Engineer: How does a binder grip a surface where hydrophobic side chains lie among acidic ones that resist burial? The target is a glutaredoxin family protein from Poribacteria bacterium, and the binder a nanobody, both numbered sequentially.

Target: MVQQEVIIYTKRGDISSELLKKRFNREGVKYKEFDVSTDAEARKEMLELSGGQDIVPVVVMGERVLVGLESGR

Starting nanobody: QVQLVESGGGPVEAGGSLRLSCAASGRTDSIKAMAWFRQAPGKEREFLSVLLWRRGVASIADSVKGRFTMSRDPAKITVYLQMNGLKPEDTAVYYCAALRRLPSNYLSIPEEYDDWGQGTQVTVSS

Here is the predicted structure of the unmutated complex.
Amino acid sequence: MVQQEVIIYTKRGDISSELLKKRFNREGVKYKEFDVSTDAEARKEMLELSGGQDIVPVVVMGERVLVGLESGR
Amino acid sequence: QVQLVESGGGPVEAGGSLRLSCAASGRTDSIKAMAWFRQAPGKEREFLSVLLWRRGVASIADSVKGRFTMSRDPAKITVYLQMNGLKPEDTAVYYCAALRRLPSNYLSIPEEYDDWGQGTQVTVSS
Repeated sequence: MVQQEVIIYTKRGDISSELLKKRFNREGVKYKEFDVSTDAEARKEMLELSGGQDIVPVVVMGERVLVGLESGR
Repeated sequence: QVQLVESGGGPVEAGGSLRLSCAASGRTDSIKAMAWFRQAPGKEREFLSVLLWRRGVASIADSVKGRFTMSRDPAKITVYLQMNGLKPEDTAVYYCAALRRLPSNYLSIPEEYDDWGQGTQVTVSS
């Protein structure tokens, strides 16, 4: 039913990933989370989307891919 | 190496709905994502949505969020675009496209897409 969500790749225990999720939850943003620490295919996808950067979170929102917290731009 | 065939276009009245389909064949095991674009006369191709194939989840362009949704049938290797509340401004040729590698930065760049369908015409009358 809900397939138009923000897509996030996160790692268990990563502080940036937890802060992002806390902000999304507070703001009512719906997202689908994939944990790269337990899902090897999700990790491959994350590395492609990030251009090879091994950094989380990676966020797909609309047409954009945001790596880490590019929100600090 | 991937063939894409769109269907389901046609005339529709404003306020109406259509569901487009895109069936993939050939080397479909190489598909990482599938997307919908459209091109109105005299305009450049416009990104509408992308579905990450293994995850089955989609991201939608802001311009059509709330009206268009994207989904898939993995058994048929097919993606769909459900279009509701159609307006004359939605008149365009709608294209299906596929990625064999996920690009960084933007998913909306047509030149990054490896395979394209021939397109299906949607014409929305007032």

Analyst: All structures and binding outcomes here are computed, not measured. Initially, the nanobody's CDR2 loop covers target Ile7 and Phe34, while CDR3 meets a helix at target Leu49 and pairs backbones with target Glu63 and Val65. Each variant is compared with the baseline, the best design so far, and only improvements carry forward.

Engineer: CDR3's Leu102 rests on target Glu45 and Leu49. Does Leu102Ser bind less or more avidly?

Analyst: Far less avidly, by prediction. No reliable pose emerges, probably because small, polar serine cannot cover the helix's hydrophobic patch.

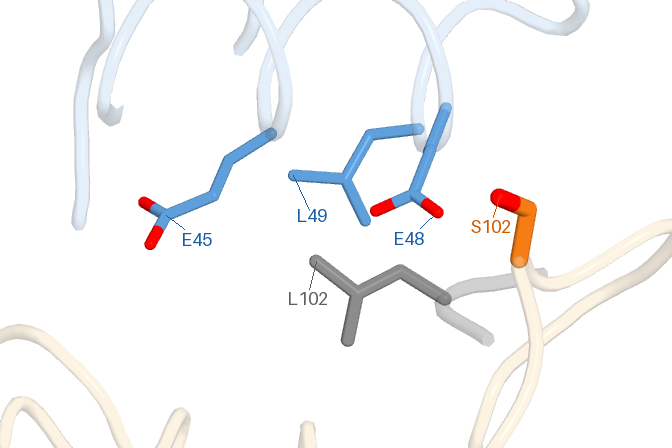
Leu102Ser overlaid on the earlier pose, with the old side chain gray, the new orange, and target Glu45, Glu48 and Leu49 blue. The close-ups each come from a single predicted structure, whose polar contacts are dashed; the description keeps to bonds found in a majority of the models.

Engineer: Neighbouring Arg101 only grazes target Glu48. How does Arg101Gly compare?

Analyst: Predicted binding is much worse, with no dependable pose. So slight a contact hardly explains that; glycine may loosen CDR3.

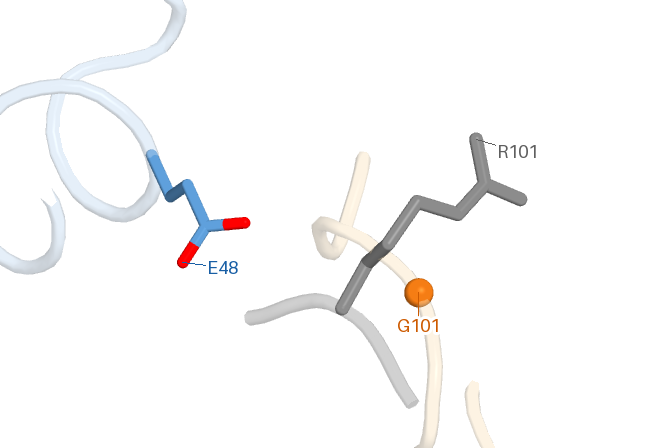
Arg101Gly overlaid on the earlier pose, beside target Glu48.

Engineer: CDR2's Val57 lies against target Ile7, Lys32 and Phe34. Does Val57Leu hold more tightly?

Analyst: Seemingly not; its modelled grip loosens. Leucine meets the same residues, so its extra bulk may crowd them.

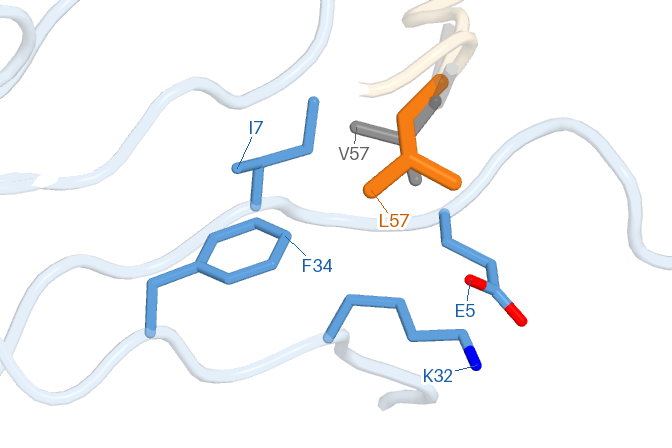
Val57Leu with target Ile7, Lys32 and Phe34.

Engineer: CDR2's Arg55 contacts target Phe34, Ala42 and Glu45, forming salt bridges with Asp39 and Glu45. Would Arg55Lys be preferred?

Analyst: Yes, it is predicted to bind better and becomes the baseline. Lysine keeps only target Phe34, while binder Arg54 gains a salt bridge to target Glu45. The slimmer side chain may free that acid for its neighbour.

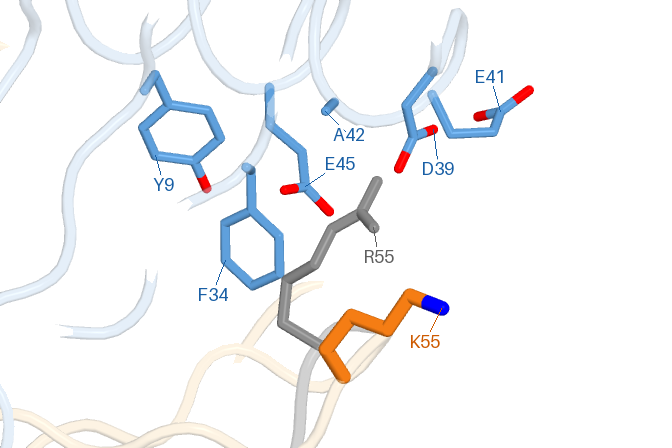
Arg55Lys with target Phe34, Asp39 and Glu45.

Engineer: CDR3's Pro103 brushes target Glu48, Leu49 and Val65. Can I order Pro103Met without losing binding?

Analyst: No, expected binding drops sharply. Methionine makes the same faint contacts, suggesting that proline's ring matters for loop shape.

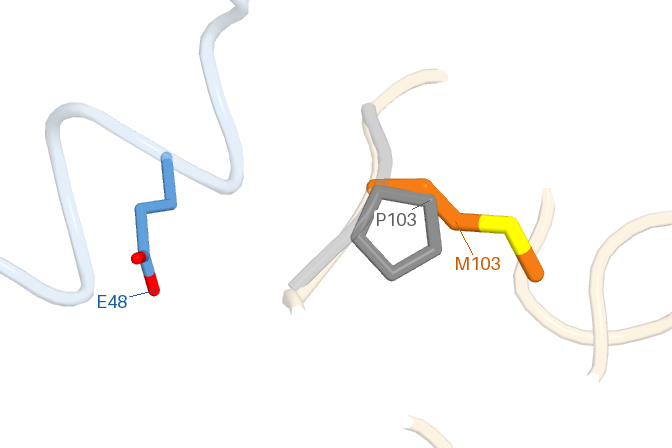
Pro103Met beside target Glu48.

Engineer: Back at Val57, against target Ile7, Lys32 and Phe34, is Val57Met less or more avid?

Analyst: Much less avid in the predictions, although those contacts persist and binder Lys55 gains a salt bridge to target Asp39. Methionine is probably too long.

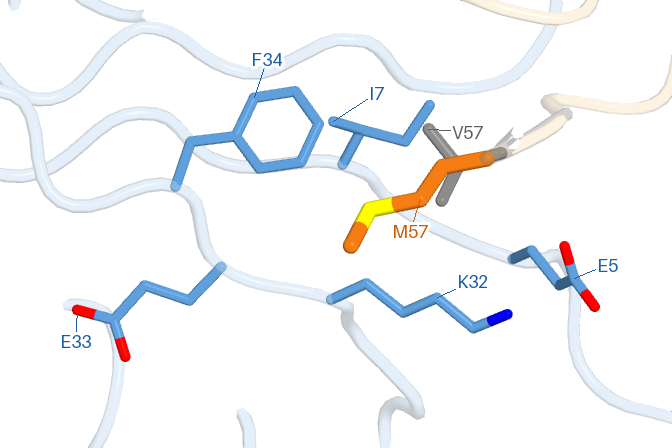
Val57Met with target Ile7, Lys32 and Phe34.

Engineer: And how does Pro103Val compare, given proline's light touch on target Glu48, Leu49 and Val65?

Analyst: It is computed to bind far worse, and its placement is uncertain. Valine is similar in size but presumably cannot restrain the backbone as proline does.

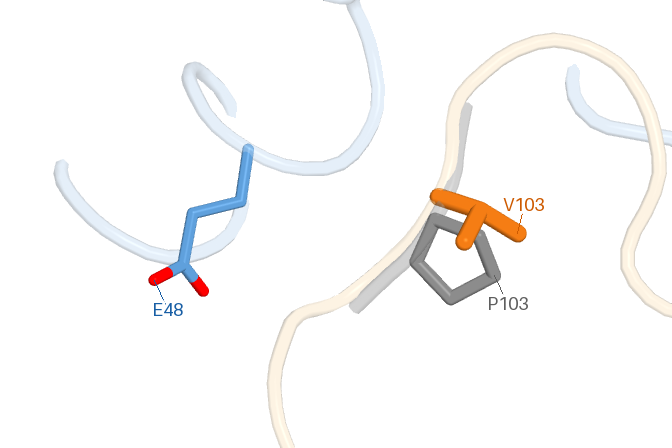
Pro103Val beside target Glu48.

Engineer: Leu102 now covers target Glu45, Glu48 and Leu49. Does Leu102Pro tighten the hold?

Analyst: Apparently not; the predicted hold weakens greatly, leaving no convincing pose. Proline has less reach and may distort the loop.

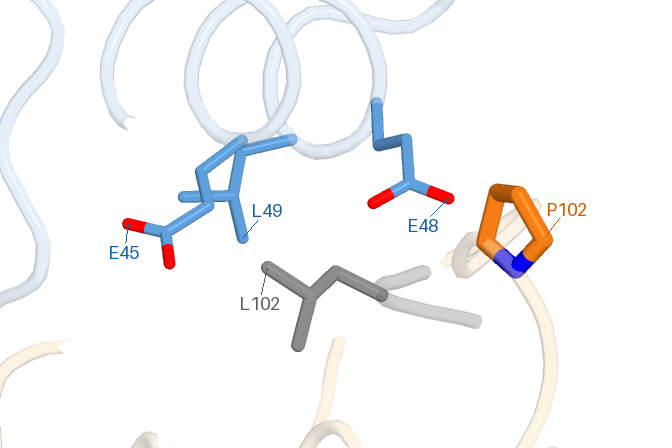
Leu102Pro overlaid on the earlier pose, with target Glu45, Glu48 and Leu49.

Engineer: CDR2's Ala58 skims target Gln4, Glu5 and Ile7. Would Ala58Asn be preferable?

Analyst: No, predictions strongly favor the baseline. The variant has no trustworthy pose; perhaps a larger, polar group fits poorly here.

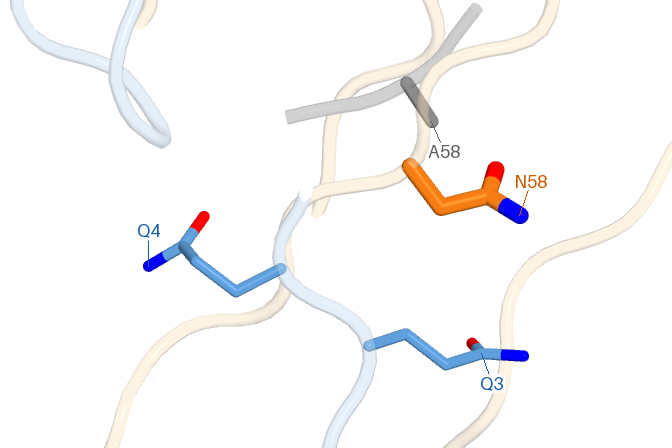
Ala58Asn near target Gln3 and Gln4.

Engineer: Can I safely order Val57Ile, where valine meets target Ile7, Lys32 and Phe34?

Analyst: No, binding is expected to fall steeply. Isoleucine loses target Phe34, though binder Lys55 bridges to target Asp39. Again, room seems limited.

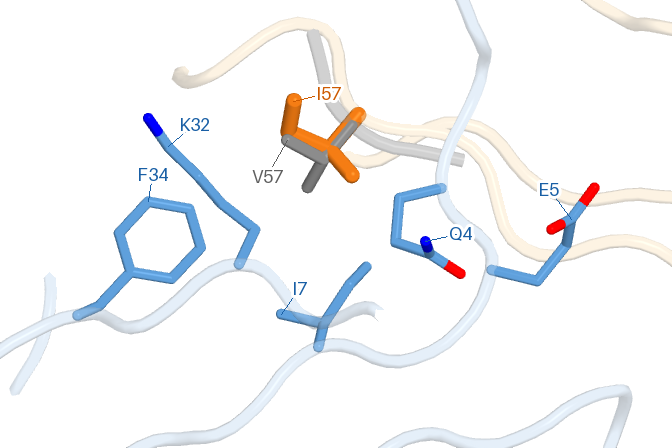
Val57Ile with target Ile7, Lys32 and Phe34.

Engineer: CDR3's Ser104 scarcely reaches target Glu48 through Gly51. Does Ser104Tyr bind less or more avidly?

Analyst: Far less avidly, as modelled. Tyrosine settles on target Ser50 and Gly51. Binder Lys55, Thr69 and Ser71 gain target Asp39, Gln4 and Val2 respectively, but binder Tyr106 loses its packing against target Glu63. The bulky ring may tilt the nanobody.

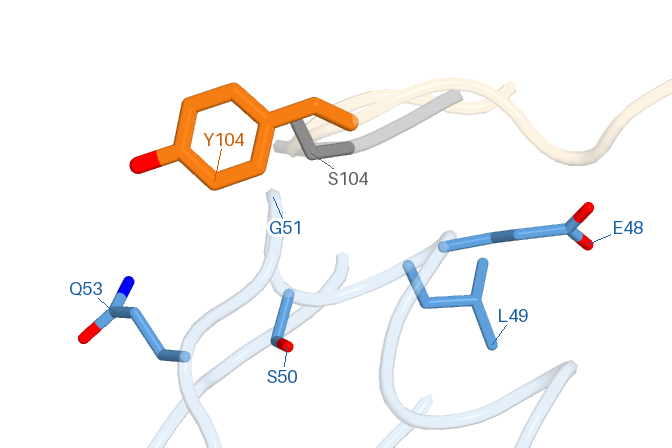
Ser104Tyr with target Leu49, Ser50 and Gly51.

Engineer: That CDR3 Tyr106 leans on target Glu63 and Arg64. How does binding compare following Tyr106Arg?

Analyst: It is predicted to be worse. Arginine forms a salt bridge with target Glu63, which apparently cannot repay the lost ring packing.

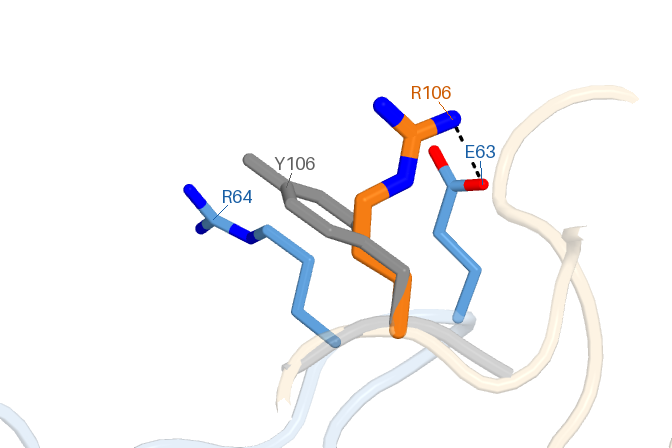
Tyr106Arg with target Glu63 and Arg64.

Engineer: CDR2's Ser59 hydrogen-bonds to the backbone of target Gly62. Does Ser59Phe grip more tightly?

Analyst: Seemingly not; the computed grip is far looser, without a credible pose. Phenylalanine lacks the hydroxyl and probably crowds that backbone.

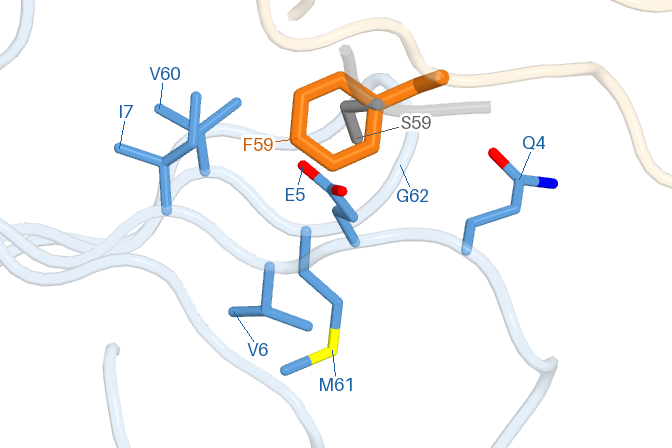
Ser59Phe with target Val60, Met61 and Gly62.

Engineer: Would Val57Ala be preferred over the valine that touches target Ile7, Lys32 and Phe34?

Analyst: Yes, predicted binding improves, and the substitution joins Arg55Lys in the baseline. Alanine keeps target Ile7 and Phe34 but releases Lys32. Since all three larger replacements fare worse, a lone methyl probably lets CDR2 seat more comfortably.

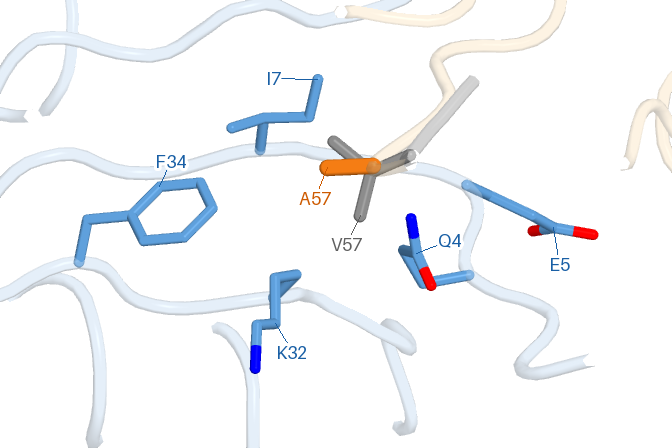
Val57Ala with target Ile7, Lys32 and Phe34.

Engineer: CDR2's Leu52 contacts target Ile7. Can I order Leu52Trp without worry?

Analyst: No, a large loss of binding is predicted, and the pose is unresolved. Tryptophan is hydrophobic too, but likely oversized.

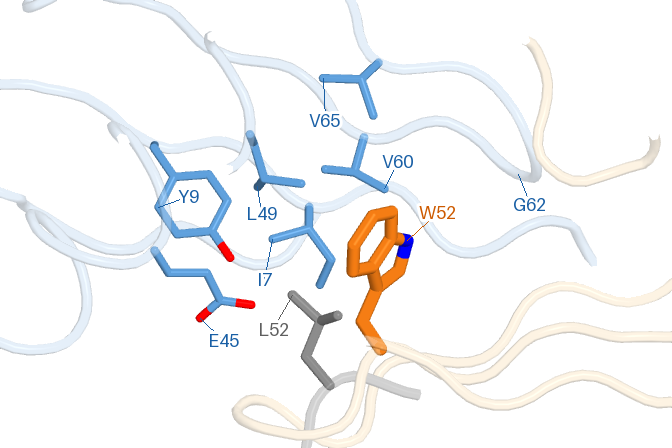
Leu52Trp with target Ile7, Leu49 and Val60.

Engineer: Ser59Tyr replaces the serine bonded to target Gly62. Less or more avid?

Analyst: Much less avid, by computation. Tyrosine lies against target Gln4, Gly62 and Glu63 and pairs backbones with Gln3. Among other shifts, binder Lys32 switches from target Glu48 to Glu41, and binder Ala57 loses target Phe34. Accommodating the ring seems to displace the nanobody.

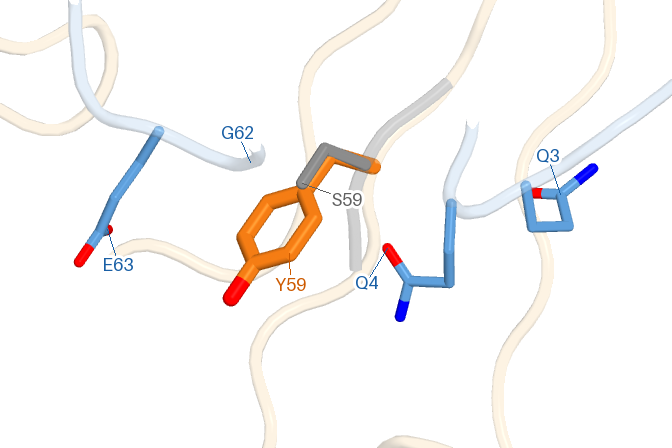
Ser59Tyr with target Gln3, Gln4, Gly62 and Glu63, the old binder overlaid on the new pose.

Engineer: CDR3's Asn105 shares a backbone hydrogen bond with target Val65. How does Asn105His compare?

Analyst: Modelled binding is worse, though that bond survives. Binder Leu52 gains target Tyr9, and binder Arg54 stops packing against target Glu45, but neither change clearly explains the result.

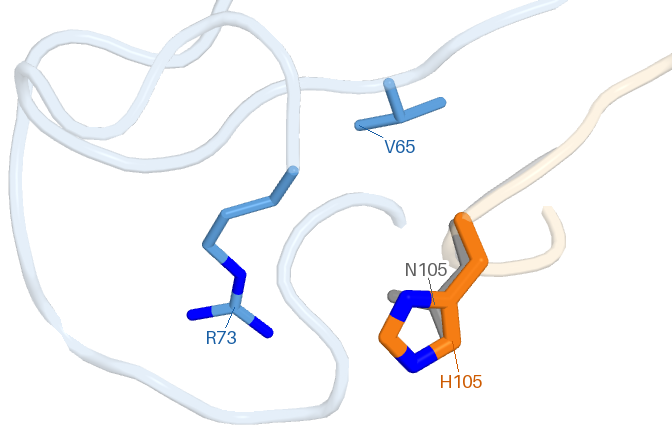
Asn105His with target Val65 and Arg73.

Engineer: Where leucine covers target Glu45, Glu48 and Leu49, does Leu102Ile hold more tightly?

Analyst: Seemingly yes; the predicted hold strengthens, making this the baseline. Isoleucine keeps target Glu48 and Leu49, while binder Lys55 takes up target Glu45 through packing and a backbone hydrogen bond. Binder Leu52 leaves target Ile7. Unlike serine or proline, isoleucine may preserve hydrophobic cover while letting CDR2 approach the helix.

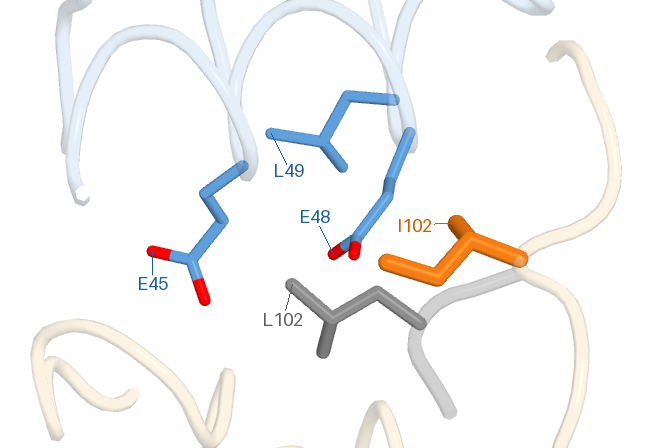
Leu102Ile with target Glu45, Glu48 and Leu49.

Engineer: Which design is best overall?

Analyst: The one combining Arg55Lys, Val57Ala and Leu102Ile. It is predicted to bind far better than the start, with a confidently modelled interface.

Final nanobody: QVQLVESGGGPVEAGGSLRLSCAASGRTDSIKAMAWFRQAPGKEREFLSVLLWRKGAASIADSVKGRFTMSRDPAKITVYLQMNGLKPEDTAVYYCAALRRIPSNYLSIPEEYDDWGQGTQVTVSS

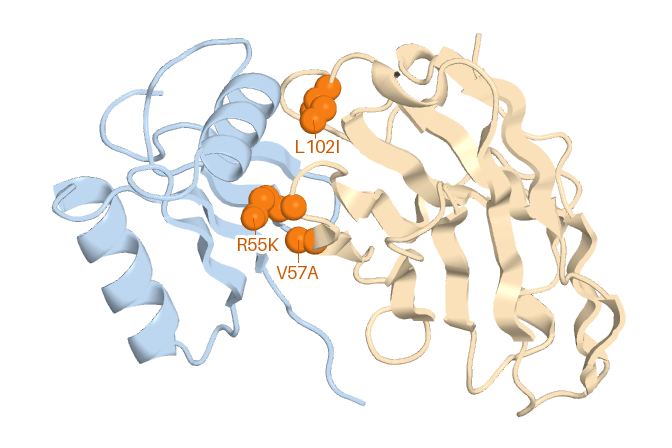
The final complex, target pale blue and binder pale orange, with the substituted side chains as orange spheres.

Engineer: What does this target want from a binder?

Analyst: The predictions favor compact hydrophobic packing flanked by positive charge. Binder Ala57 fits target Ile7 and Phe34, binder Leu52 meets target Leu49 and Val60, and binder Ile102 covers target Glu48 and Leu49. Among the acids, binder Arg54 pairs with target Glu41 and Glu48, and binder Lys55 with target Asp39.

Along target Gly62 to Val65, they favor hydrogen bonds from the nanobody's small Ser59 and Ser108 and from the backbones of its Asn105 and Leu107, with aromatic Tyr106 alongside. The roles of positions 54, 107 and 108 rest on modelled contacts alone.

They also favor keeping binder Arg101 and Pro103, probably for loop shape. They disfavor added bulk at binder positions 52, 57, 58, 59 and 104, histidine at 105, arginine at 106, and serine or proline at 102.